Designing a minibinder against a Desulfarculaceae hydrolase

The target, L-2-amino-thiazoline-4-carboxylic acid hydrolase from Desulfarculaceae, or one domain of it: MNVNQVPLLVRREIEATVLAQVYEVLKKRLGQEEALAAMTQMVEHTAEEAGKAFAAESKTGPSLEHFATIWDRLMAVPGSLETEGYELGRDRMSLTVTGCGYLKLYEKMGLAPELLPVLSCCRDFAFARGYSPKLHLERPTFIGQGDELCQFDYTWQEDLIA

The starting binder, 83 residues long: GESVSELIIRMIIRVFRLLYRLMNSNGKSYKEVKELIKEIYELIAEQFGGEDDDRFLEEFQEFLEDFDFDYDDFDDFFDRFFH

Predicted complex (target, then binder):
Amino acid sequence: MNVNQVPLLVRREIEATVLAQVYEVLKKRLGQEEALAAMTQMVEHTAEEAGKAFAAESKTGPSLEHFATIWDRLMAVPGSLETEGYELGRDRMSLTVTGCGYLKLYEKMGLAPELLPVLSCCRDFAFARGYSPKLHLERPTFIGQGDELCQFDYTWQEDLIA
Amino acid sequence: GESVSELIIRMIIRVFRLLYRLMNSNGKSYKEVKELIKEIYELIAEQFGGEDDDRFLEEFQEFLEDFDFDYDDFDDFFDRFFH
């Protein structure tokens, strides 16, 4: 069975429906702060595992060039992301997200505003962390906190011991 | 290949498995986690339980009601749905 054949935006919609109910119960029972922390940990765990799985797909091992192909996959999902400024160098990669279909979807679903960046934006660092300890992400701006754009700046540190 | 019902069931299973492990690692007892999951399940069943009486939803309800479980029992239940 190939669950990954369902477009990612659709998978996120179904997942968000479930996670919204989880959040509301946790908030009622534990309070908002603890509920958001639990939601963040669950989403980050999933993203970190996805990063590890993506790294394992590389037959020659993790690399910045291989990592960059995840963005080809993400941008191929209809309605998901609008991007510009893609650059890939020897030890750096960068791009700008100018529109985030995931956040727009969650807003349309009427989810609690404090939950939106948890369901989407926190995944980015965890995915990079799961992919490789040599891969580091800086994201000085992102739409989920109210900025106009998400700036993604990745660096690859070859000096770490393999 | 996969029906919408199967996708929904797999998402629910994944979410509950993660929630269970997370709450337990944060010091919540099995009983507290069971009560949380049961309450969440009832809300989810209202959202997704329309015309489709999913096998998972029925079996999970029975598991929560009729079973005094520990970590191994809980993980074993969810593993049956992932194969």
């Amino acid at each position: 069975m190939n669950v990954n054949q369902v477009p990612l935006l659709v998978r996120r919609e179904i997942e968000a429906t479930v996670l919204a109910q989880v959040y509301e119960v946790l908030k009622k029972r534990l309070g908002q702060e603890e509920a958001l922390a639990a939601m963040t940990q669950m989403v980050e765990h999933t993203a970190e595992e996805a990063g590890k799985a993506f790294a394992a797909e590389s037959k020659t091992g993790p690399s910045l060039e291989h990592f960059a192909t995840i963005w080809d996959r993400l941008m191929a999902v209809p309605g998901s992301l609008e991007t510009e400024g893609y650059e890939l160098g020897r030890d750096r990669m960068s791009l700008t997200v100018t529109g985030c279909g995931y956040l727009k979807l969650y807003e349309k679903m009427g989810l609690a505003p404090e939950l939106l960046p948890v369901l989407s934006c926190c995944r980015d660092f965890a995915f990079a962390r799961g992919y490789s300890p040599k891969l580091h992400l800086e994201r000085p701006t992102f739409i989920g906190q109210g900025d106009e754009l998400c700036q993604f700046d990745y660096t690859w540190q070859e000096d770490l011991i393999a | 290949g996969e029906s919408v019902s199967e996708l929904i069931i797999r998402m629910i299973i994944r979410v509950f498995r993660l929630l269970y492990r997370l709450m337990n690692s944060n010091g919540k007892s099995y009983k507290e986690v069971k009560e949380l999951i049961k309450e969440i399940y009832e809300l989810i069943a209202e959202q997704f339980g329309g015309e489709d009486d999913d096998r998972f939803l029925e079996e999970f309800q029975e598991f929560l009601e009729d079973f005094d479980f520990d970590y191994d029992d809980f993980d074993d239940f969810f593993d049956r749905f992932f194969h």

The site is mostly helical, mixing hydrophobic target residues (Ile14, Val18, Val25, Met42) with polar and charged ones. Everything here, structure and outcome alike, is computed, with nothing measured in a laboratory. Each mutant is made from the running best and compared with it. Edited residues belong to the binder, and the partners they touch to the target.

1. Problem: Ser3 has no steady partner, and Ile12 touches target Val18. Should S3P with I12S be prioritized? Solution: Yes, predicted binding rises, and both edits are kept. Ser12 still touches Val18, which binder Met11 now reaches too, and binder Arg14 hydrogen-bonds to target Asn4. The first helix may settle differently.

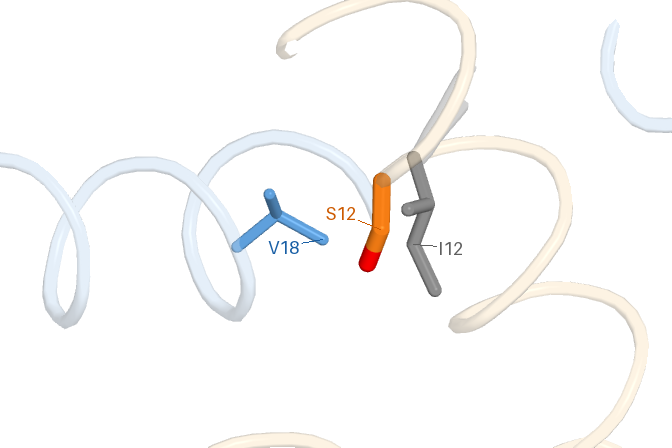
I12S beside target Val18, with the old side chain gray, the new orange and the target blue. These views use one predicted model apiece and draw its polar contacts as dashes; the text follows the consensus of the predictions, so the two can differ.

2. Problem: Met23 grazes target Leu30 and Ala38, while Ile40 rests on Gln21, Val22 and Val25. Do M23Q and I40M impair binding? Solution: Yes, predicted binding suffers badly. The binder cannot be placed reliably, so no contacts explain why.

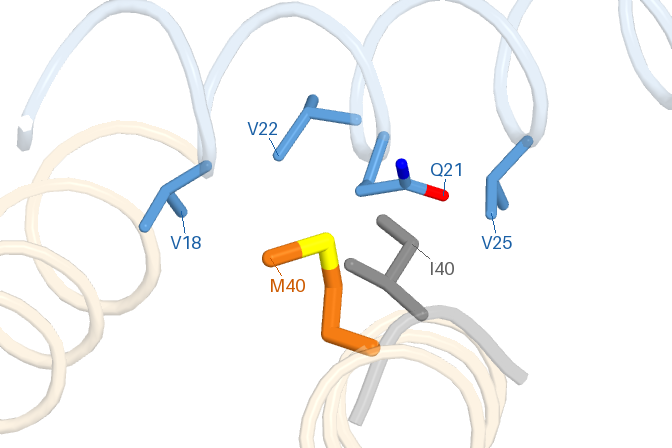
I40M near target Gln21, Val22 and Val25.

3. Problem: Leu18 touches target Met42 and His45, and Ile44 touches Val18 and Gln21. How do L18F and I44M change affinity? Solution: They lower predicted affinity sharply. Both keep their partners and Phe18 adds Gln41, but polar links to target Asn4 and Glu34 vanish. The new shapes may displace the binder.

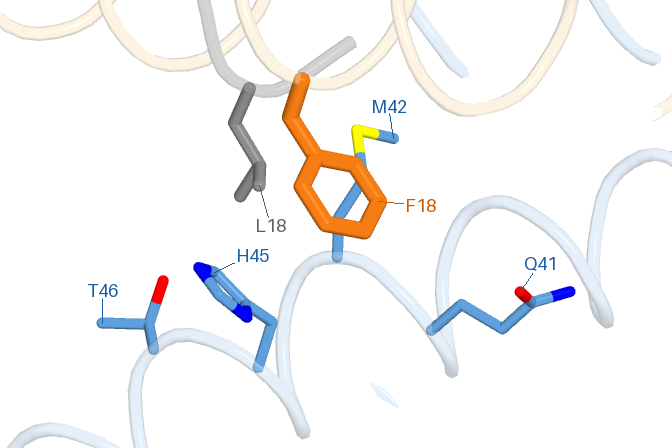
L18F near target Gln41, Met42 and His45.

4. Problem: Ser12 touches target Val18, Asn26 hydrogen-bonds to Gln41, and binder Lys28 meets Leu30 and pairs with Glu34. Could you say whether S12W, N26L and K28L improve affinity? Solution: No, predicted affinity drops steeply, leaving the pose uncertain. Leucine can make neither polar link, which may contribute.

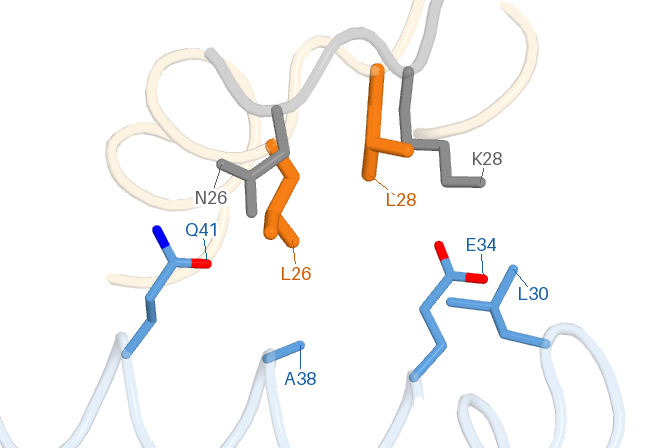
K28L and N26L, overlaid on the earlier pose, near target Leu30, Glu34 and Gln41.

5. Problem: Arg14 hydrogen-bonds to target Asn4, Leu36 touches Leu26 and Arg29, and Glu39 touches Val25 and forms salt bridges with target Lys28 and Arg29. Are R14Q, L36V and E39R expected to increase affinity? Solution: No, a large decrease is expected. No dependable pose emerges, but Arg39 plausibly repels the positive pair.

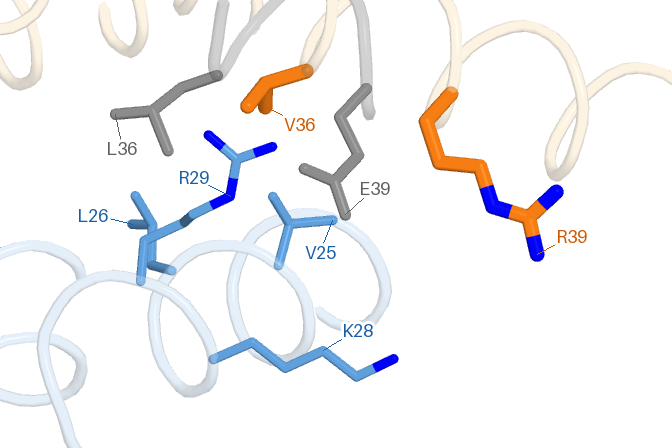
L36V and E39R near target Leu26, Lys28 and Arg29.

6. Problem: Glu2 touches target Met1; Met11 touches Val3, Ile14, Glu15 and Val18; Leu22 touches Gln41 and Met42. Which way do E2M, M11L and L22M shift affinity? Solution: Far downward, by prediction. Leu11 loses Val3 and Val18, and Met22 trades Met42 for His45. Leucine may lack the reach position 11 needs.

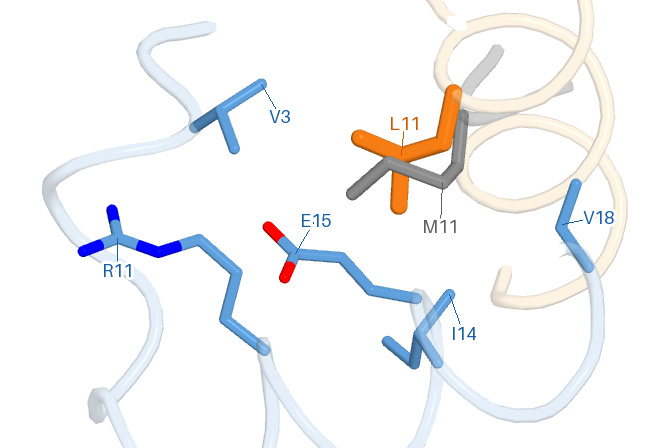
M11L near target Val3, Ile14, Glu15 and Val18.

7. Problem: Leu36 lies against target Leu26 and Arg29, and Gln47 brushes Gln21. Do L36I and Q47K deserve priority? Solution: Yes, predicted binding rises, and both join the running best. Ile36 keeps only Arg29, binder Met23 picks up Leu26, and Lys47 hydrogen-bonds to Gln21. Lysine's longer reach may help.

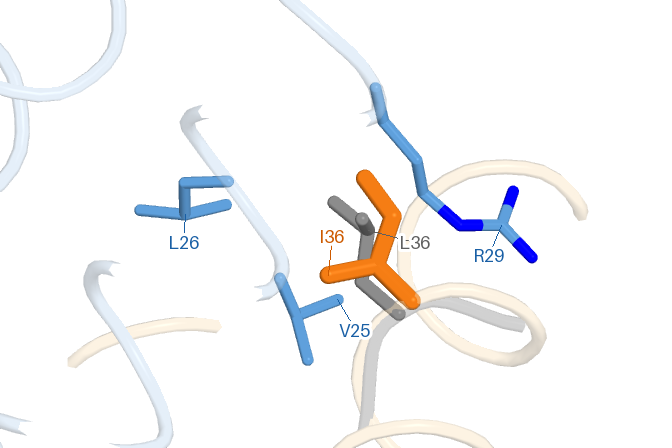
L36I near target Val25, Leu26 and Arg29.

8. Problem: Glu6 has no steady partner, and Leu22 touches target Gln41 and Met42. Do E6D and L22F impair binding? Solution: No, predicted binding stays about level, and neither is kept. Phe22 adds His45 while binder Met11 loses Ile14, perhaps an even trade.

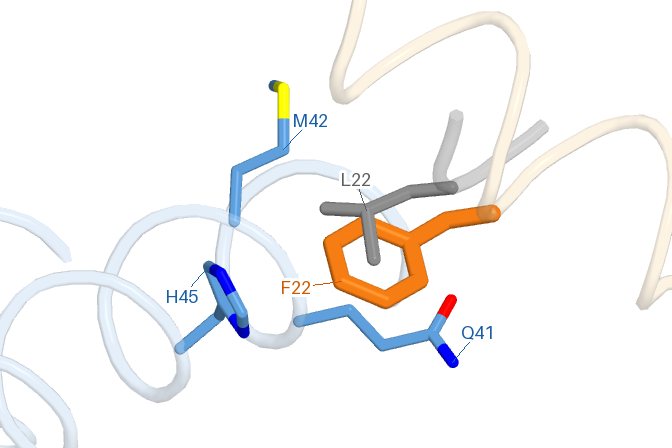
L22F near target Gln41, Met42 and His45.

9. Problem: Glu35 grazes target Arg29, Glu39 pairs with target Lys28 and Arg29, and Ile44 touches Gln21. How do E35S, E39W and I44V change affinity? Solution: They lower predicted affinity greatly. The placement is unreliable, but removing two acids beside a positive patch is a plausible cause.

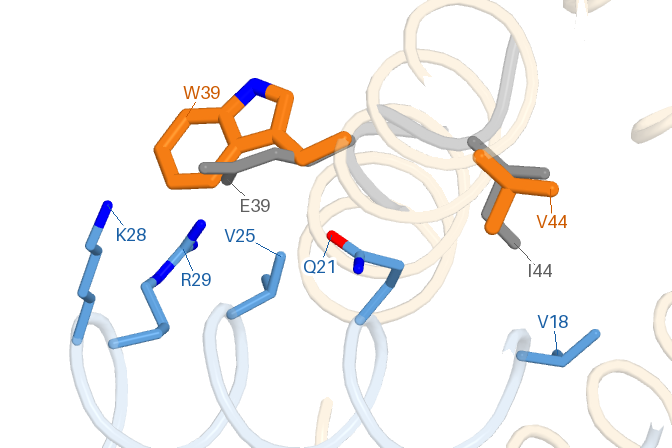
E39W and I44V near target Gln21, Lys28 and Arg29.

10. Problem: Neither Val4 nor Asp54 steadily touches the target. Can you tell whether V4R and D54N improve affinity? Solution: No, predicted affinity is about steady, and the running best stands. Arg4 gains a salt bridge to target Glu13 and a hydrogen bond to Thr17, which may only repay the cost of shedding water.

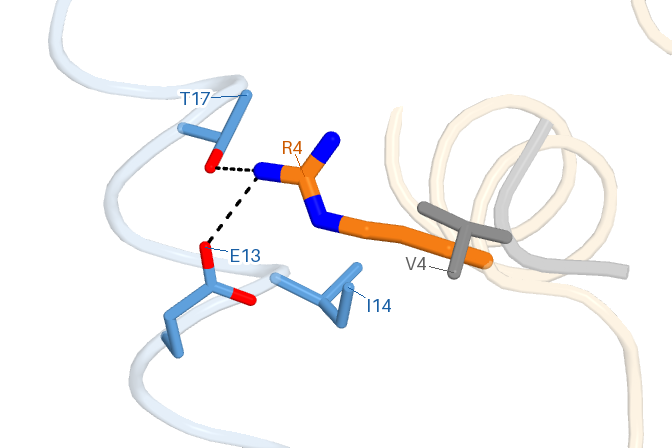
V4R near target Glu13, Ile14 and Thr17.

11. Problem: Leu19 touches target Met42, and Glu39 bridges target Lys28 and Arg29. Should we expect L19R and E39D to increase affinity? Solution: No, a large decrease is expected, with no trustworthy pose. Arg19 may bury a charge, or the shorter Asp39 may miss its partners.

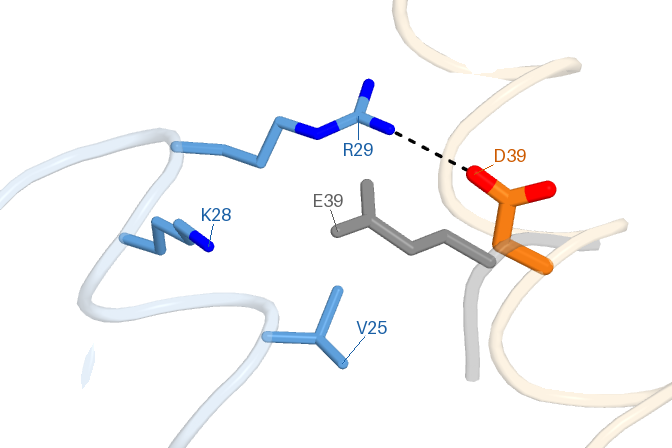
E39D near target Val25, Lys28 and Arg29.

12. Problem: Glu2 hydrogen-bonds to the backbone of target Met1, and Glu39 meets target Val25, Lys28 and Arg29. In which direction do E2H and E39Y move affinity? Solution: Downward, by prediction. His2 lets go of Met1, and Tyr39 keeps only Val25, suggesting that packing cannot replace the polar links.

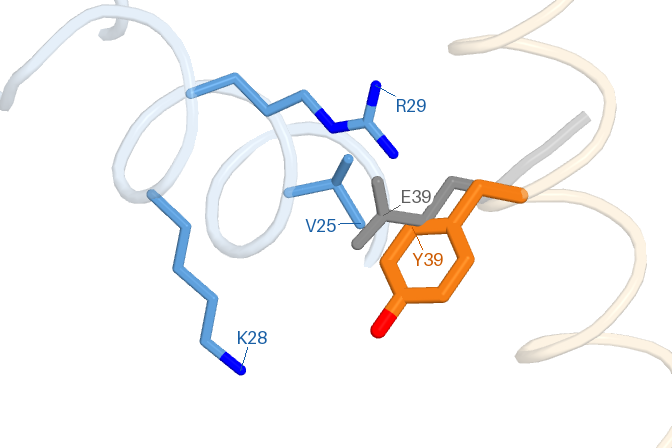
E39Y near target Val25, Lys28 and Arg29.

13. Problem: Asn26 hydrogen-bonds to target Gln41, and Ile36 touches Arg29. Should N26F with I36V be prioritized? Solution: No, predicted binding falls sharply. Val36 keeps Arg29, but Phe26 only skims Gln41 and binder Met23 loses target Leu26. The missing hydrogen bond may contribute.

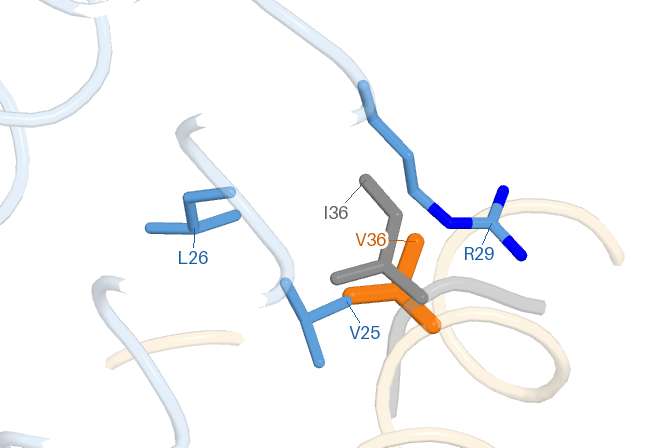
I36V near target Val25, Leu26 and Arg29.

14. Problem: Val4 and Glu6 lack steady partners, and Val15 touches target Val18 and Leu19. Do V4R, E6D and V15T impair binding? Solution: No, predicted binding improves, and all three are kept. Arg4 pairs with target Glu13 and touches Ile14, Thr15 keeps Val18, and binder Pro3 and Leu7 reach Met1. V4R and E6D each appeared in a neutral mutant, so Thr15 or the combination may be responsible.

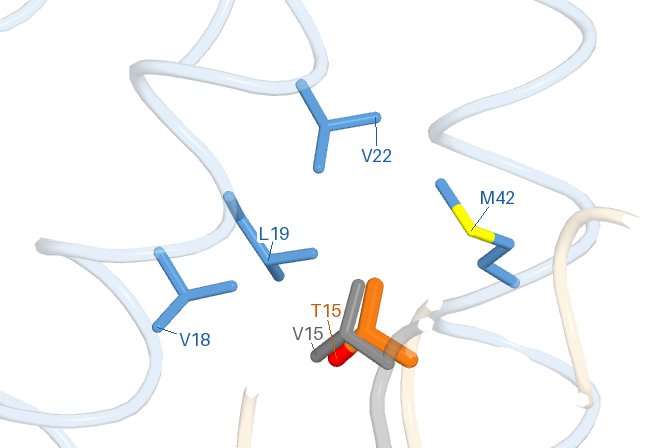
V15T near target Val18, Leu19, Val22 and Met42.

15. Problem: Asn26 hydrogen-bonds to target Gln41, and Asp53 has no steady partner. How do N26R and D53V change affinity? Solution: They lower predicted affinity severely. Arg26 keeps the bond, touches Ala38 and pairs with Glu34, but binder Arg4 loses Glu13 and binder Met23 loses target Leu26. A local gain may strain the wider fit.

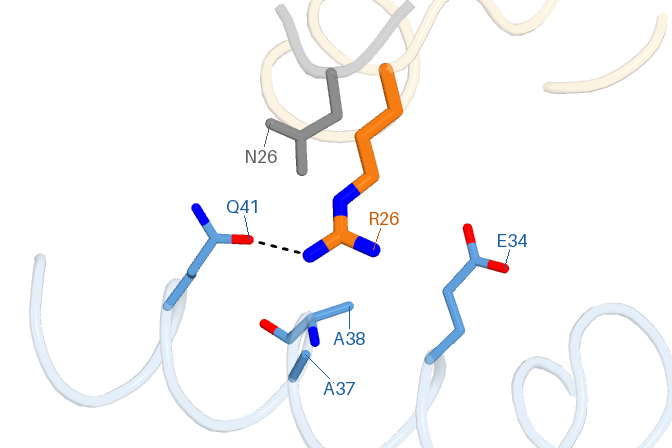
N26R near target Glu34, Ala38 and Gln41.

16. Problem: Gly1 makes no lasting contact, and Asn26 bonds to target Gln41. Would you say G1N and N26R improve affinity? Solution: No, predicted affinity drops. Arg26 meets Gln41 and Ala38, and binder Met23 again loses target Leu26. The repeat suggests that arginine is too bulky here.

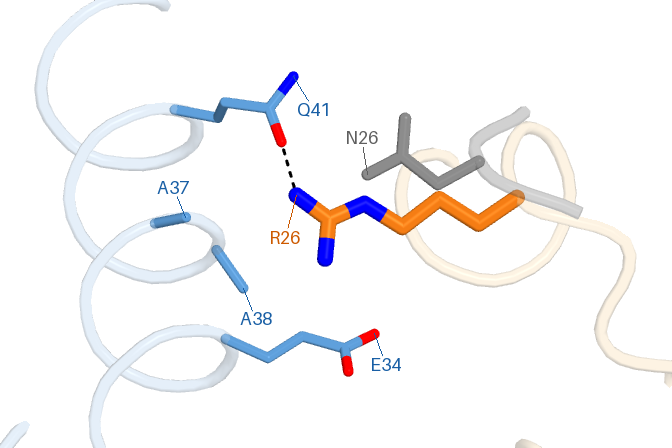
N26R beside target Glu34, Ala37, Ala38 and Gln41.

17. Problem: Thr15 touches target Val18, and Phe48 covers Thr17 and Gln21. Are T15K and F48L expected to increase affinity? Solution: No, little change is expected, and neither is kept. Lys15 adds target Leu19, Met42 and a salt bridge to Glu15, while Leu48 loses steady contact. The effects may cancel.

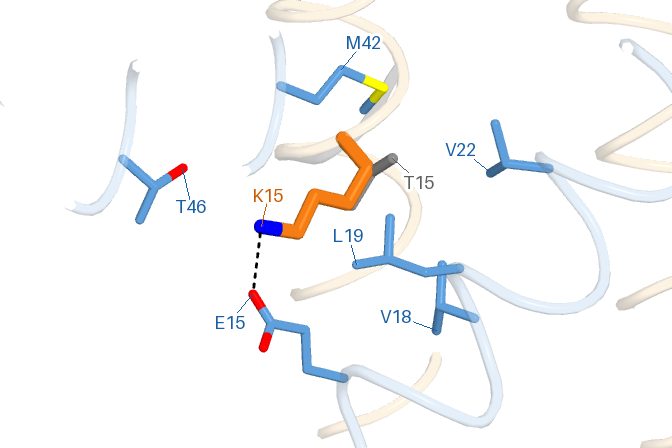
T15K near target Glu15, Val18, Leu19 and Met42.

18. Problem: Arg10 hydrogen-bonds to the backbone of target Met1, Arg14 now lacks a steady partner, and Leu22 touches Gln41 and Met42. Which way do R10V, R14L and L22F shift affinity? Solution: Downward, by prediction. Phe22 adds His45, but Val10 loses the bond. Since L22F appeared in a neutral mutant, the lost arginines seem the likelier cause.

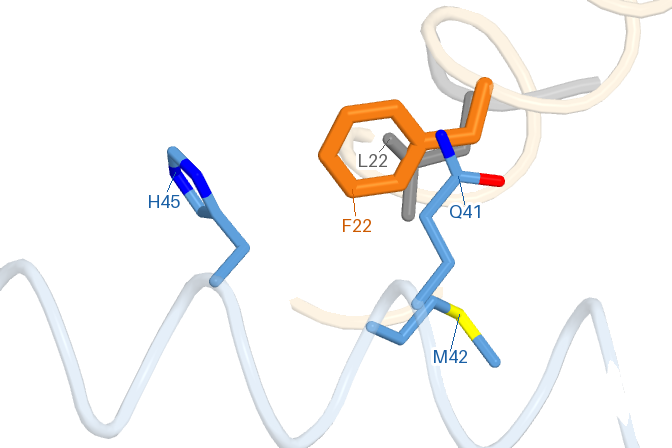
L22F beside target Gln41, Met42 and His45.

The best design is mutant 14, which carries S3P, V4R, E6D, I12S, V15T, L36I and Q47K. Its interface is confidently modelled, and its predicted binding is far better than the start's.

Its sequence: GEPRSDLIIRMSIRTFRLLYRLMNSNGKSYKEVKEIIKEIYELIAEKFGGEDDDRFLEEFQEFLEDFDFDYDDFDDFFDRFFH

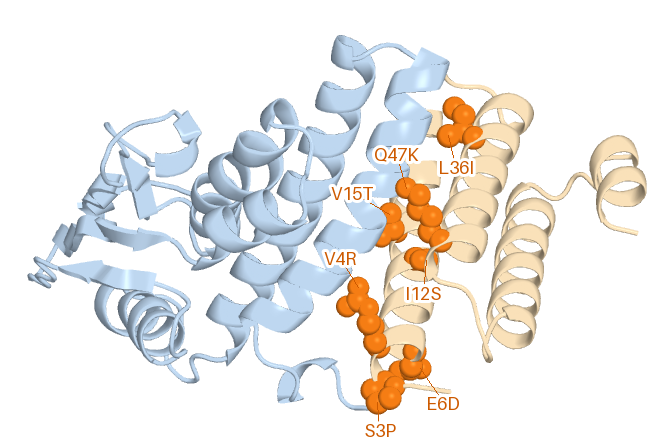
The final complex, with the target pale blue, the binder pale orange and side chains changed from the start as orange spheres.

What does this target want? The predictions favor a hydrophobic face on the binder's first helix: Leu7, Ile8 and Met11 around target Ile14 and Val18, and Leu18, Leu19 and Leu22 around target Met42. Between them, position 15 accepts threonine. On the second helix, Ile36, Ile40, Ile44 and Phe48 cover the target from Arg29 back to Thr17.

Around that face, they favor matched polar groups: Glu39 against target Lys28 and Arg29, binder Lys28 against Glu34, Arg4 against Glu13, and hydrogen bonds from a compact Asn26 to Gln41, Lys47 to Gln21 and Arg10 to Met1.

They disfavor mutants that replace Glu39, put bulk at position 26, shorten Met11, charge position 19 or swap the second helix's isoleucines for methionine or valine. Each warning is an inference, because no edit is tried alone. A new contact is no promise of better predicted binding, so look also at what is lost elsewhere.